# Reshaping an antibody interface with a Clp protease N-terminal domain-containing protein

The target, from Nocardiopsaceae: MAPEMVHEDELLPLTPRCASIIRAAERISRSNGSEFIGAEHLFIAILKDEYSIPSQVSRRENGEGGTERLIAALLEFIGTDEYRGIVDESLLRGLENDSE

The starting antibody Fv: VH: QVQLVQSGAEVKKPGSSVKVSCKASGYTFNDLNINWVRQAPGQGLEWIGQIIPIFNIANYNAKFQGRVTITVDKSTTTAYMELSSLRSEDTAVYFCAGTNVNDDAFGFQYWGQGTTVTVSS VL: DIQMTQSPSSLSASVGDRVTITCKASQDILDDLAWYQQKPGKAPKFLIYYGDELAWGVPDRFSGSGSGTDFTLTISSLQPEDFATYFCQQDLLRPRTFGQGTKLEIK

This is the structural model for those sequences.
Amino acid sequence: MAPEMVHEDELLPLTPRCASIIRAAERISRSNGSEFIGAEHLFIAILKDEYSIPSQVSRRENGEGGTERLIAALLEFIGTDEYRGIVDESLLRGLENDSE
Amino acid sequence: QVQLVQSGAEVKKPGSSVKVSCKASGYTFNDLNINWVRQAPGQGLEWIGQIIPIFNIANYNAKFQGRVTITVDKSTTTAYMELSSLRSEDTAVYFCAGTNVNDDAFGFQYWGQGTTVTVSS
Amino acid sequence: DIQMTQSPSSLSASVGDRVTITCKASQDILDDLAWYQQKPGKAPKFLIYYGDELAWGVPDRFSGSGSGTDFTLTISSLQPEDFATYFCQQDLLRPRTFGQGTKLEIK
């Protein structure tokens, strides 16, 4: 039987902006030295995208420079050994739980 | 092709204001993120701010906050940058520069020819 | 603000030389770096984005490399039209910031 990836392909279509954000998240992940796109990479990509509603709402709600500080804080954390340890542990648990 | 054409050179006295225009053609205006960048004589480039026409939202470098206003007129596909309370240090060439919001690329892809603003007594 | 520092501030070279210009960011900017060429009295010209991607119509003697904080622009065989000032620019965070420029002069 085909793997469960077929069911993942049944997601709703992405808007062009959303597809652009996902491609940006891939670039951020690769620049971070990661082989996977995590929620942290997606969130950074959303905040950086000046042409999306979530970015504009964040900038309004977080005040002058607030969104930029959040992006910087996220980038700093994902560059640490602590972050690397969290990701490695999660991947090991995923492999241990694989029943196939 | 996108073309950005700016208004002509200005000579201003300290304390006055200048308003520079940037007319865009050859592309859908709402698809451009318009930035303003200046260059003092013999110096590097300094980002002033931007406007995102589809949202009509301007963002400014904090260095210029309170003295600069960036606007658009969609009917004429023209962006404007107004700088008030001019000082001699504001003498520079002012550029408008555009980025296509629908590309994954970034950076200032299209540049106006520049507008020389001279502030002198 | 993210500070961008270019090296060298100026250099002299001959047609046919290989030239390397560096740009250092004050913090990790991923690959969000662009390069521009500017000739006297002209607007800057878009050369490279994402650190290593050539803009449309840029000759392949130009190349970029680097990520994080250290970036390099290389011209593999200098041509007469390449004598100009070169600027790097980060696009990770506002305000967008530029390096101070590197002036490339004919020897």

Residues marked HC or LC belong to the antibody's heavy or light chain, and unmarked residues belong to the target. Numbering is sequential along each chain. All structures and binding outcomes were computational predictions, and none was measured.

## The site

The site combined helical residues, including basic R17, R23, R27 and K48 and nonpolar I28, I71 and L75, with a loop carrying E50 and Y51. In the starting design, the first running best, the heavy chain gathered around that loop and reached R17, S20 and R23. The light chain set leucines against the helices and formed salt bridges with R27, K48 and E50.

## Design 1: HC I52T, HC D104N, LC L93E

These swaps were predicted to impair binding severely. No reliable pose emerged, so only the old contacts offered clues. HC I52 had packed against E50 and Y51, and HC D104 had hydrogen-bonded to S20 and paired with R23, a salt bridge that asparagine cannot make. LC L93 had rested on I71 and E68, where a glutamate might be repelled.

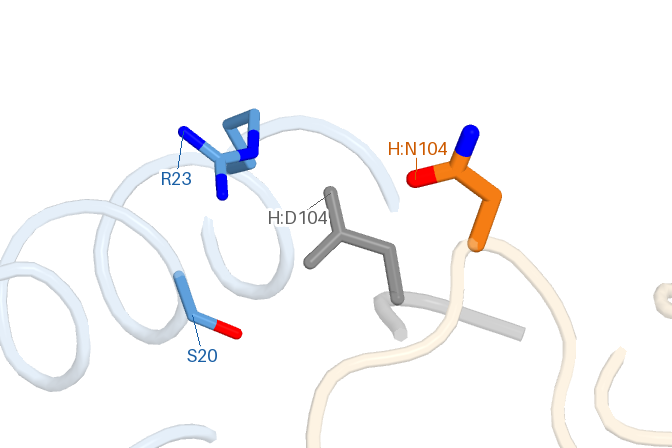
HC D104N near S20 and R23, laid onto the earlier pose, with the old side chain gray, the new one orange and target residues blue. Each close-up shows one of several predicted models, with close polar atoms joined by dashes; the text follows the consensus of the predictions, so the two can differ.

## Design 2: LC Y50F, LC R94K

This design ranked level with the running best and was not kept. LC F50 still lay against R27, suggesting that the ring mattered more than the hydroxyl. LC K94, like the arginine, paired with E50 while sitting near the like-charged R59.

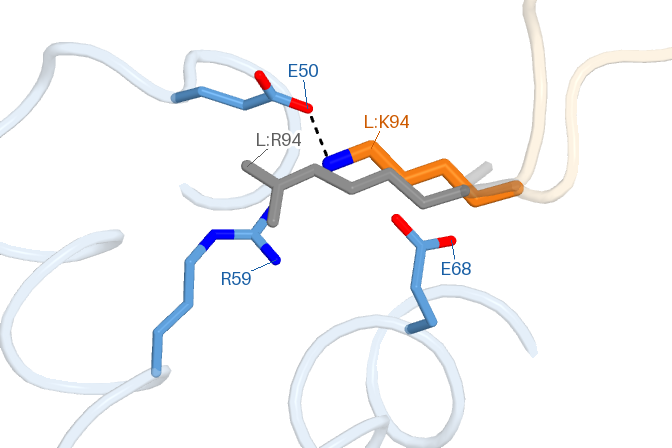
LC R94K with E50, R59 and E68.

## Design 3: HC V101F, HC D104N, LC D31N

The predicted effect was negative. The complex could not be placed with confidence. The asparagines removed the charges that had paired with R23 and R27, and phenylalanine may have been too bulky where HC V101 had fitted against Y51.

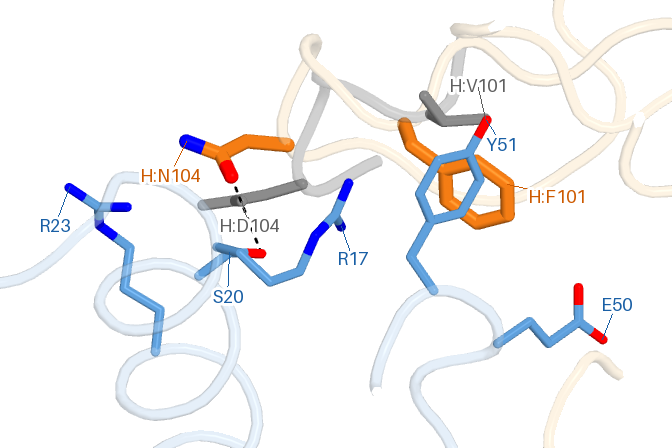
HC V101F and HC D104N with R17, S20, R23, E50 and Y51.

## Design 4: LC L92D, LC R94L

The pair was computed to be highly unfavorable. No dependable pose was found. LC L92 had packed against K48 and L75, and aspartate would be a poor partner for the latter. Leucine at LC 94 also ruled out that position's salt bridge to E50, so either swap could have contributed.

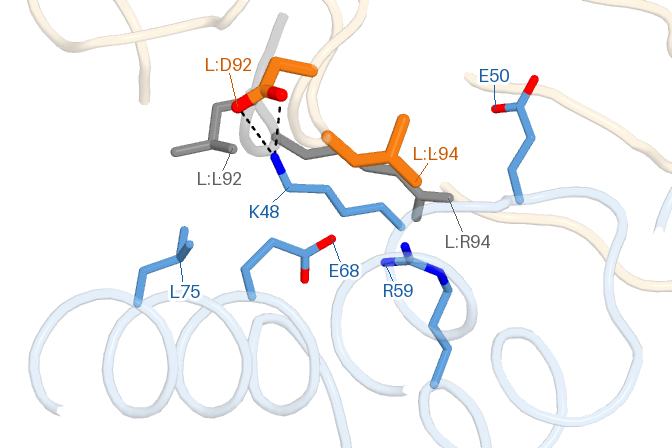
LC R94L and LC L92D with K48, E50, R59, E68 and L75.

## Design 5: HC I52L, HC V101I, LC R94A

Predicted binding was essentially unchanged, and the running best stood. HC L52 exchanged Y51 for Q56 as a neighbor, while HC I101 preserved the valine's contacts. LC A94 gave up the E50 salt bridge but escaped R59 and made a backbone hydrogen bond to E68. A positive charge there appeared dispensable.

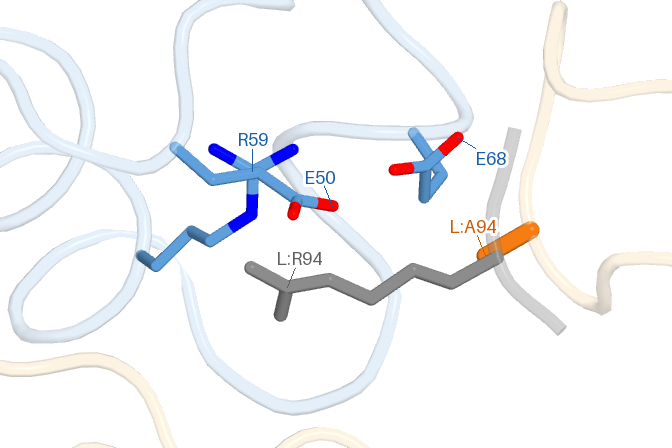
LC R94A with E50, R59 and E68.

## Design 6: LC Q27V, LC L30T, LC Y50S

The design ranked far lower. Its pose was uncertain. LC Q27 had made no steady contact, but LC L30 had covered I28, S31 and L75, and LC Y50 had lain against R27. Smaller, polar replacements probably left these surfaces poorly covered.

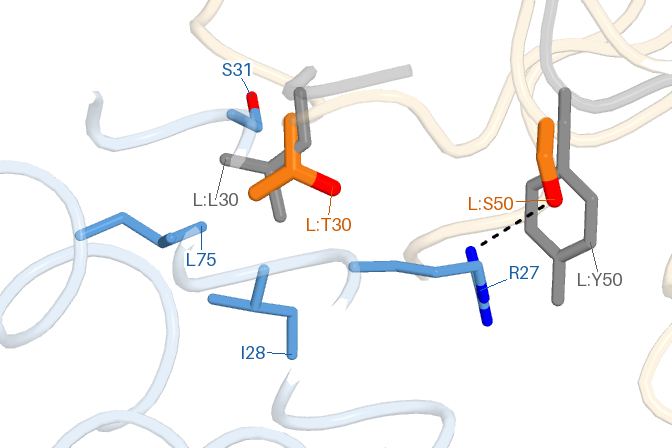
LC L30T and LC Y50S with R27, I28, S31 and L75.

## Design 7: HC I57A, HC V101T, LC R94L

These swaps were predicted to improve binding, and the design became the running best. LC L94 packed against E68, giving up the E50 salt bridge but removing a positive charge near R59. HC T101 stayed against Y51, though without the backbone bond to R17, and HC 57 only grazed Q56 before and after.

Y51 lost its contacts with HC N33 but gained backbone hydrogen bonds from HC N30 and HC L32. No single swap could be credited, although the tolerance of LC L94 cast suspicion on LC L92D in design 4.

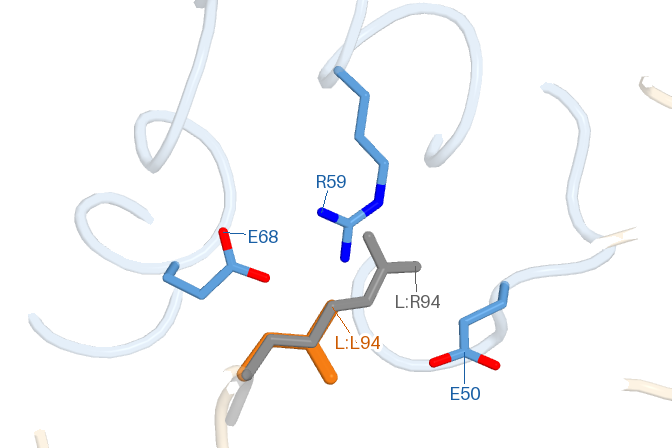
LC R94L with E50, R59 and E68.

## Design 8: HC F55Y, HC Q109D

The predicted effect was positive, and both swaps were carried forward. HC Y55 kept the phenylalanine's packing against Y51, I53 and Q56, and its hydroxyl added a hydrogen bond to the backbone of Y51. HC 109 had no steady target contact in either form, making the new bond the likelier explanation.

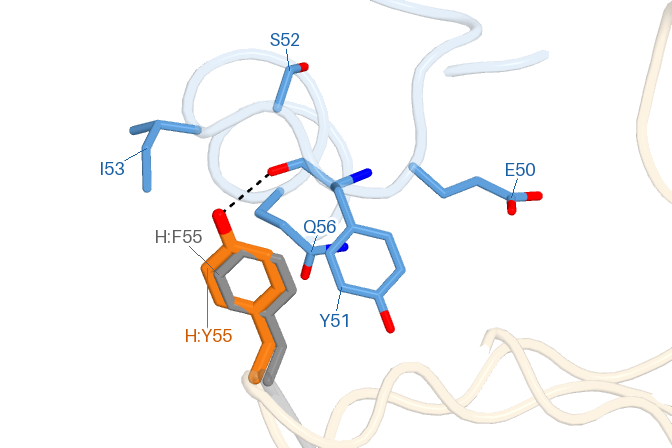
HC F55Y with E50, Y51, S52, I53 and Q56.

## Design 9: LC L30R, LC L94Q

This pair ranked far below the running best. The antibody adopted a different pose. LC R30 left the I28, S31 and L75 patch for A24 and the backbone of A45, close to the like-charged R27. LC Q94 moved from E68 to E50 and Y51. The new hydrogen bonds apparently did not compensate for the lost leucine packing.

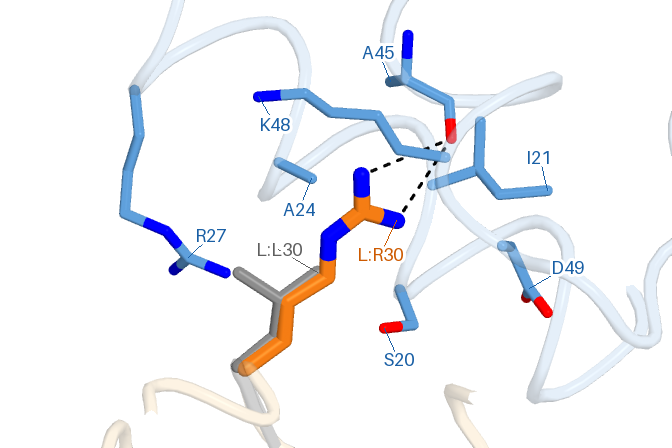
LC L30R with A24, R27, A45 and nearby residues, with the old binder laid onto the new pose.

## Design 10: HC I52S, HC N59L, LC R96D

The combination was computed to be strongly unfavorable. It yielded no trustworthy pose. LC R96 had formed a salt bridge with E50, which aspartate would tend to repel. Serine offered less surface than HC I52 had presented to E50 and Y51, and leucine replaced a polar neighbor of R59.

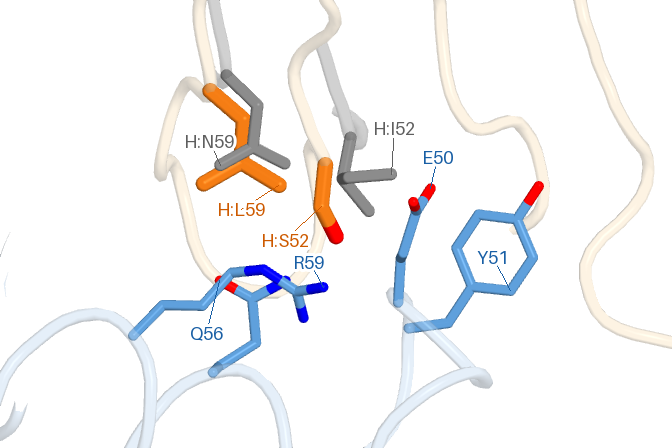
HC I52S and HC N59L with E50, Y51, Q56 and R59.

## Design 11: HC N33A, HC F106K, HC G107A

This design ranked higher and became the running best. HC A33 packed against Y51, whereas the asparagine had by then been hydrogen-bonding to E50. HC K106 also reached Y51, where the phenylalanine had made no steady contact, though it came near the like-charged R17. HC 107 stayed clear of the target. Closer enclosure of Y51 may have outweighed the lost bond and any repulsion.

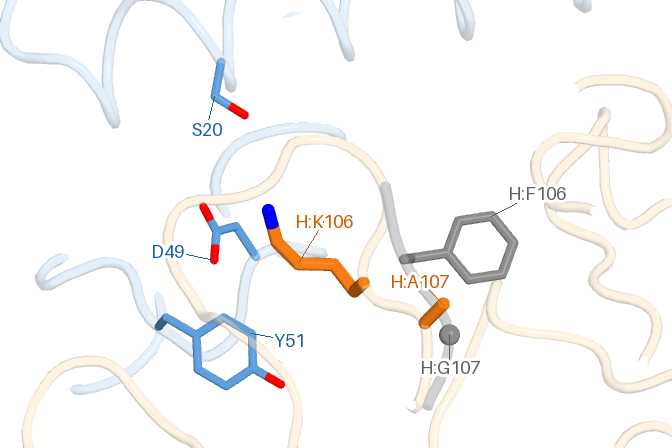
HC F106K and HC G107A with S20, D49 and Y51.

## Design 12: HC D103T, LC L30N, LC D31S

The swaps were predicted to impair binding greatly. LC N30 retained S31 but lost I28 and L75, and LC S31 lost the salt bridge to R27. HC 103 only brushed S20 in either form, so the light-chain losses were the likelier cause.

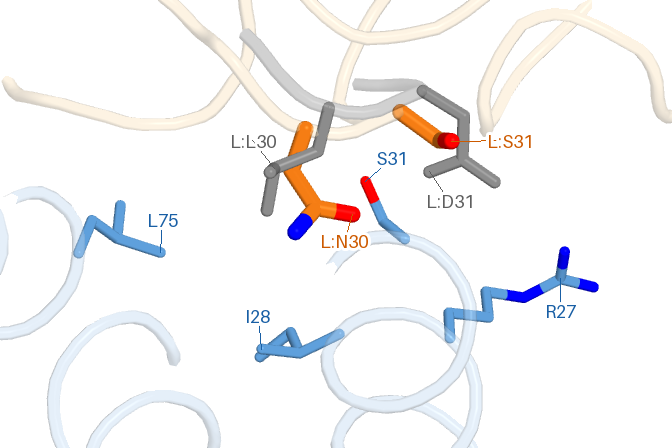
LC L30N and LC D31S with R27, I28, S31 and L75.

## Design 13: HC T99A, HC N102S, LC Y50K

The predicted effect was strongly negative. LC K50 still lay against R27, but now placed a positive charge beside it. HC S102 lost the asparagine's hydrogen bond to R17, and HC A99 lost a marginal contact with Y51. HC D104, though unchanged, let go of S20 and R23, suggesting a wider disturbance of CDR-H3.

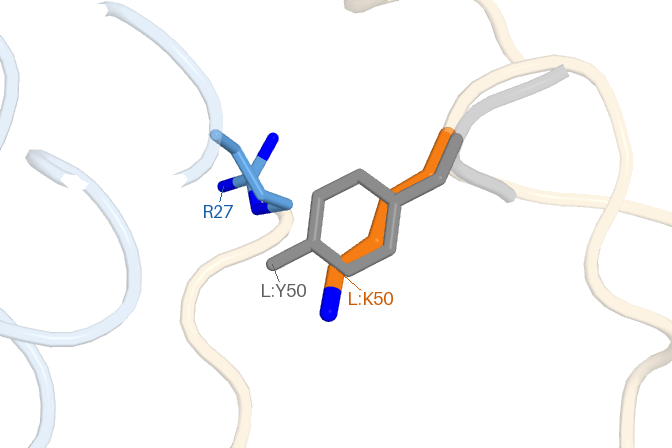
LC Y50K with R27.

## Design 14: LC D31E, LC E53S, LC L92I

The design ranked lower. LC D31 and LC E53 had each formed a salt bridge with R27. The longer LC E31 merely packed against it, and LC S53 lost contact, while LC I92 kept the leucine's partners, K48 and L75. Preserving a charge had not preserved its pairing, probably because reach mattered too.

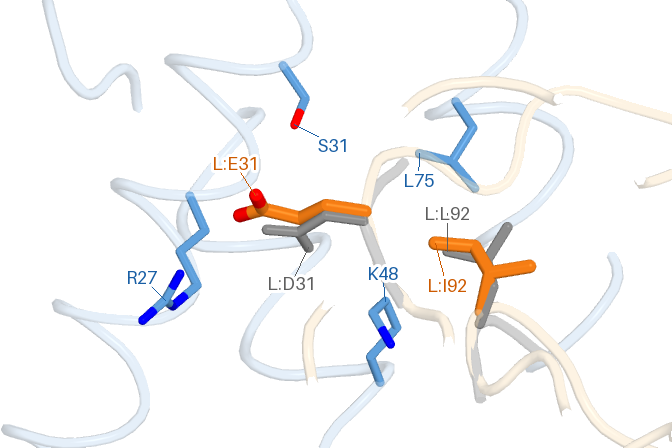
LC L92I and LC D31E with R27, S31, K48 and L75.

## Design 15: HC K106F, LC L92H, LC L93I

These swaps were computed to be very unfavorable. LC H92 hydrogen-bonded to K48 but no longer covered L75, which LC L30 also left. HC N102 lost its bond to R17. The restored HC F106 packed against D49, E50 and Y51, and LC I93 added A72 to the leucine's contacts, so uncovering L75 was a plausible cause.

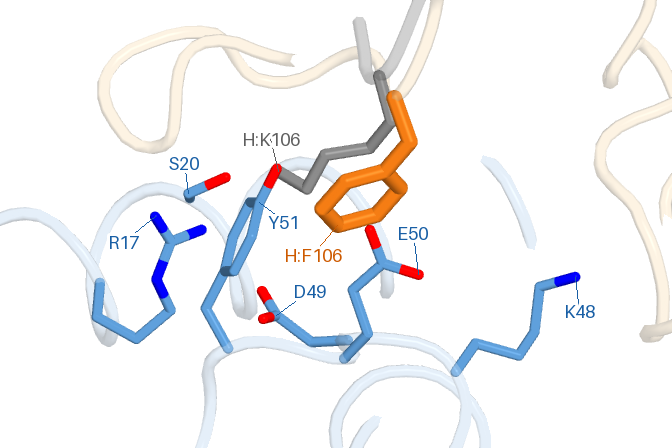
HC K106F with R17, S20, K48, D49, E50 and Y51.

## Design 16: HC A33K, LC D31F, LC L94F

This design ranked much lower. LC F31 traded the R27 salt bridge for packing against R27 and I28. HC K33 paired with E50 instead of packing against Y51, LC F94 spread across E50, R59 and E68, and HC N102 lost R17. The added contacts seemingly could not replace those given up.

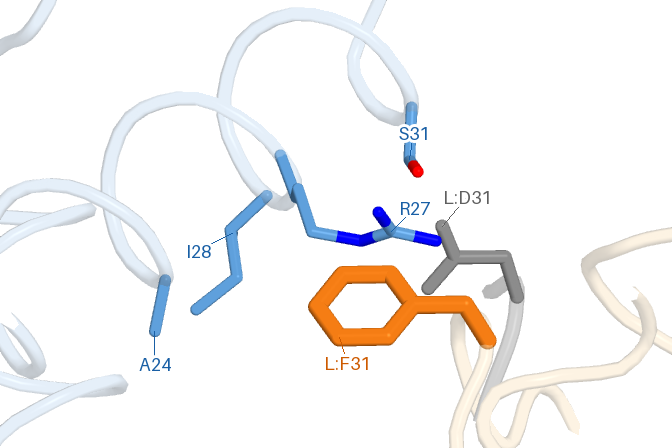
LC D31F with A24, R27, I28 and S31.

## Design 17: HC K106S, LC L94A

The pair was predicted to impair binding sharply. HC S106 no longer reached Y51, while HC N102 lost its bond to R17 and HC D104 its packing against S20. LC A94 still touched E68. Since that alanine had been tolerated in design 5, albeit among different swaps, shortening HC 106 was the stronger suspect.

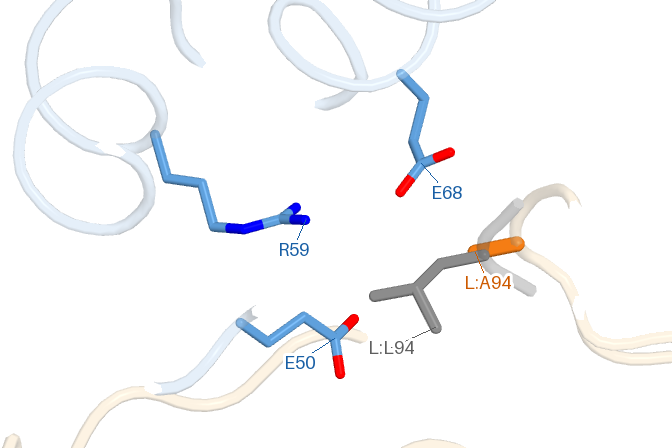
LC L94A with E50, R59 and E68.

## The overall best

Design 11 finished as the best, ranking far above the start with a confidently predicted interface. It carried HC N33A, HC F55Y, HC I57A, HC V101T, HC F106K, HC G107A, HC Q109D and LC R94L.

Its sequence: VH: QVQLVQSGAEVKKPGSSVKVSCKASGYTFNDLAINWVRQAPGQGLEWIGQIIPIYNAANYNAKFQGRVTITVDKSTTTAYMELSSLRSEDTAVYFCAGTNTNDDAKAFDYWGQGTTVTVSS VL: DIQMTQSPSSLSASVGDRVTITCKASQDILDDLAWYQQKPGKAPKFLIYYGDELAWGVPDRFSGSGSGTDFTLTISSLQPEDFATYFCQQDLLLPRTFGQGTKLEIK

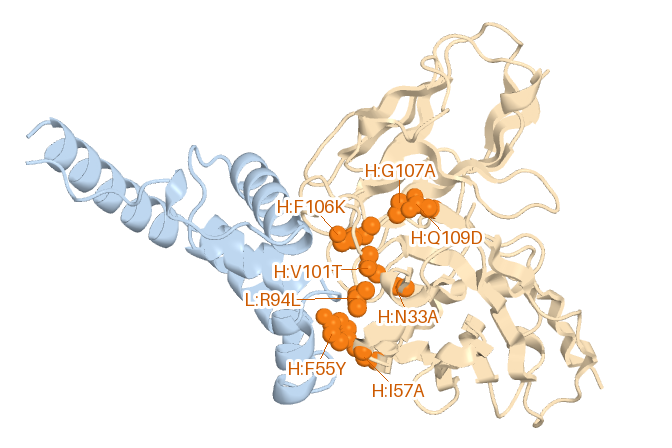
The final complex, with the target pale blue, the antibody pale orange and side chains that differ from the start as orange spheres.

## What the target wanted from a binder

Because the swaps came in groups, preferences at individual positions remained inferences. The predictions favored enclosing Y51 with a small HC A33, aliphatic HC I52, compact HC T101 and long HC K106, with HC Y55 adding both a ring and a hydrogen bond to the target backbone.

On the helices, they favored aliphatic side chains at LC 30, LC 92 and LC 93 to cover I28, L75 and I71, and a ring at LC 50 against R27. An uncharged leucine suited LC 94, between acidic and basic target residues.

The favored polar partners were HC D104 for S20 and R23, LC D31 and LC E53 for R27, LC D32 for K48, LC R96 and HC Q50 for E50, and HC N102 for R17. The predictions argued against removing these partners, placing positive charge beside R27, or making the light-chain leucines polar, even in exchange for new hydrogen bonds.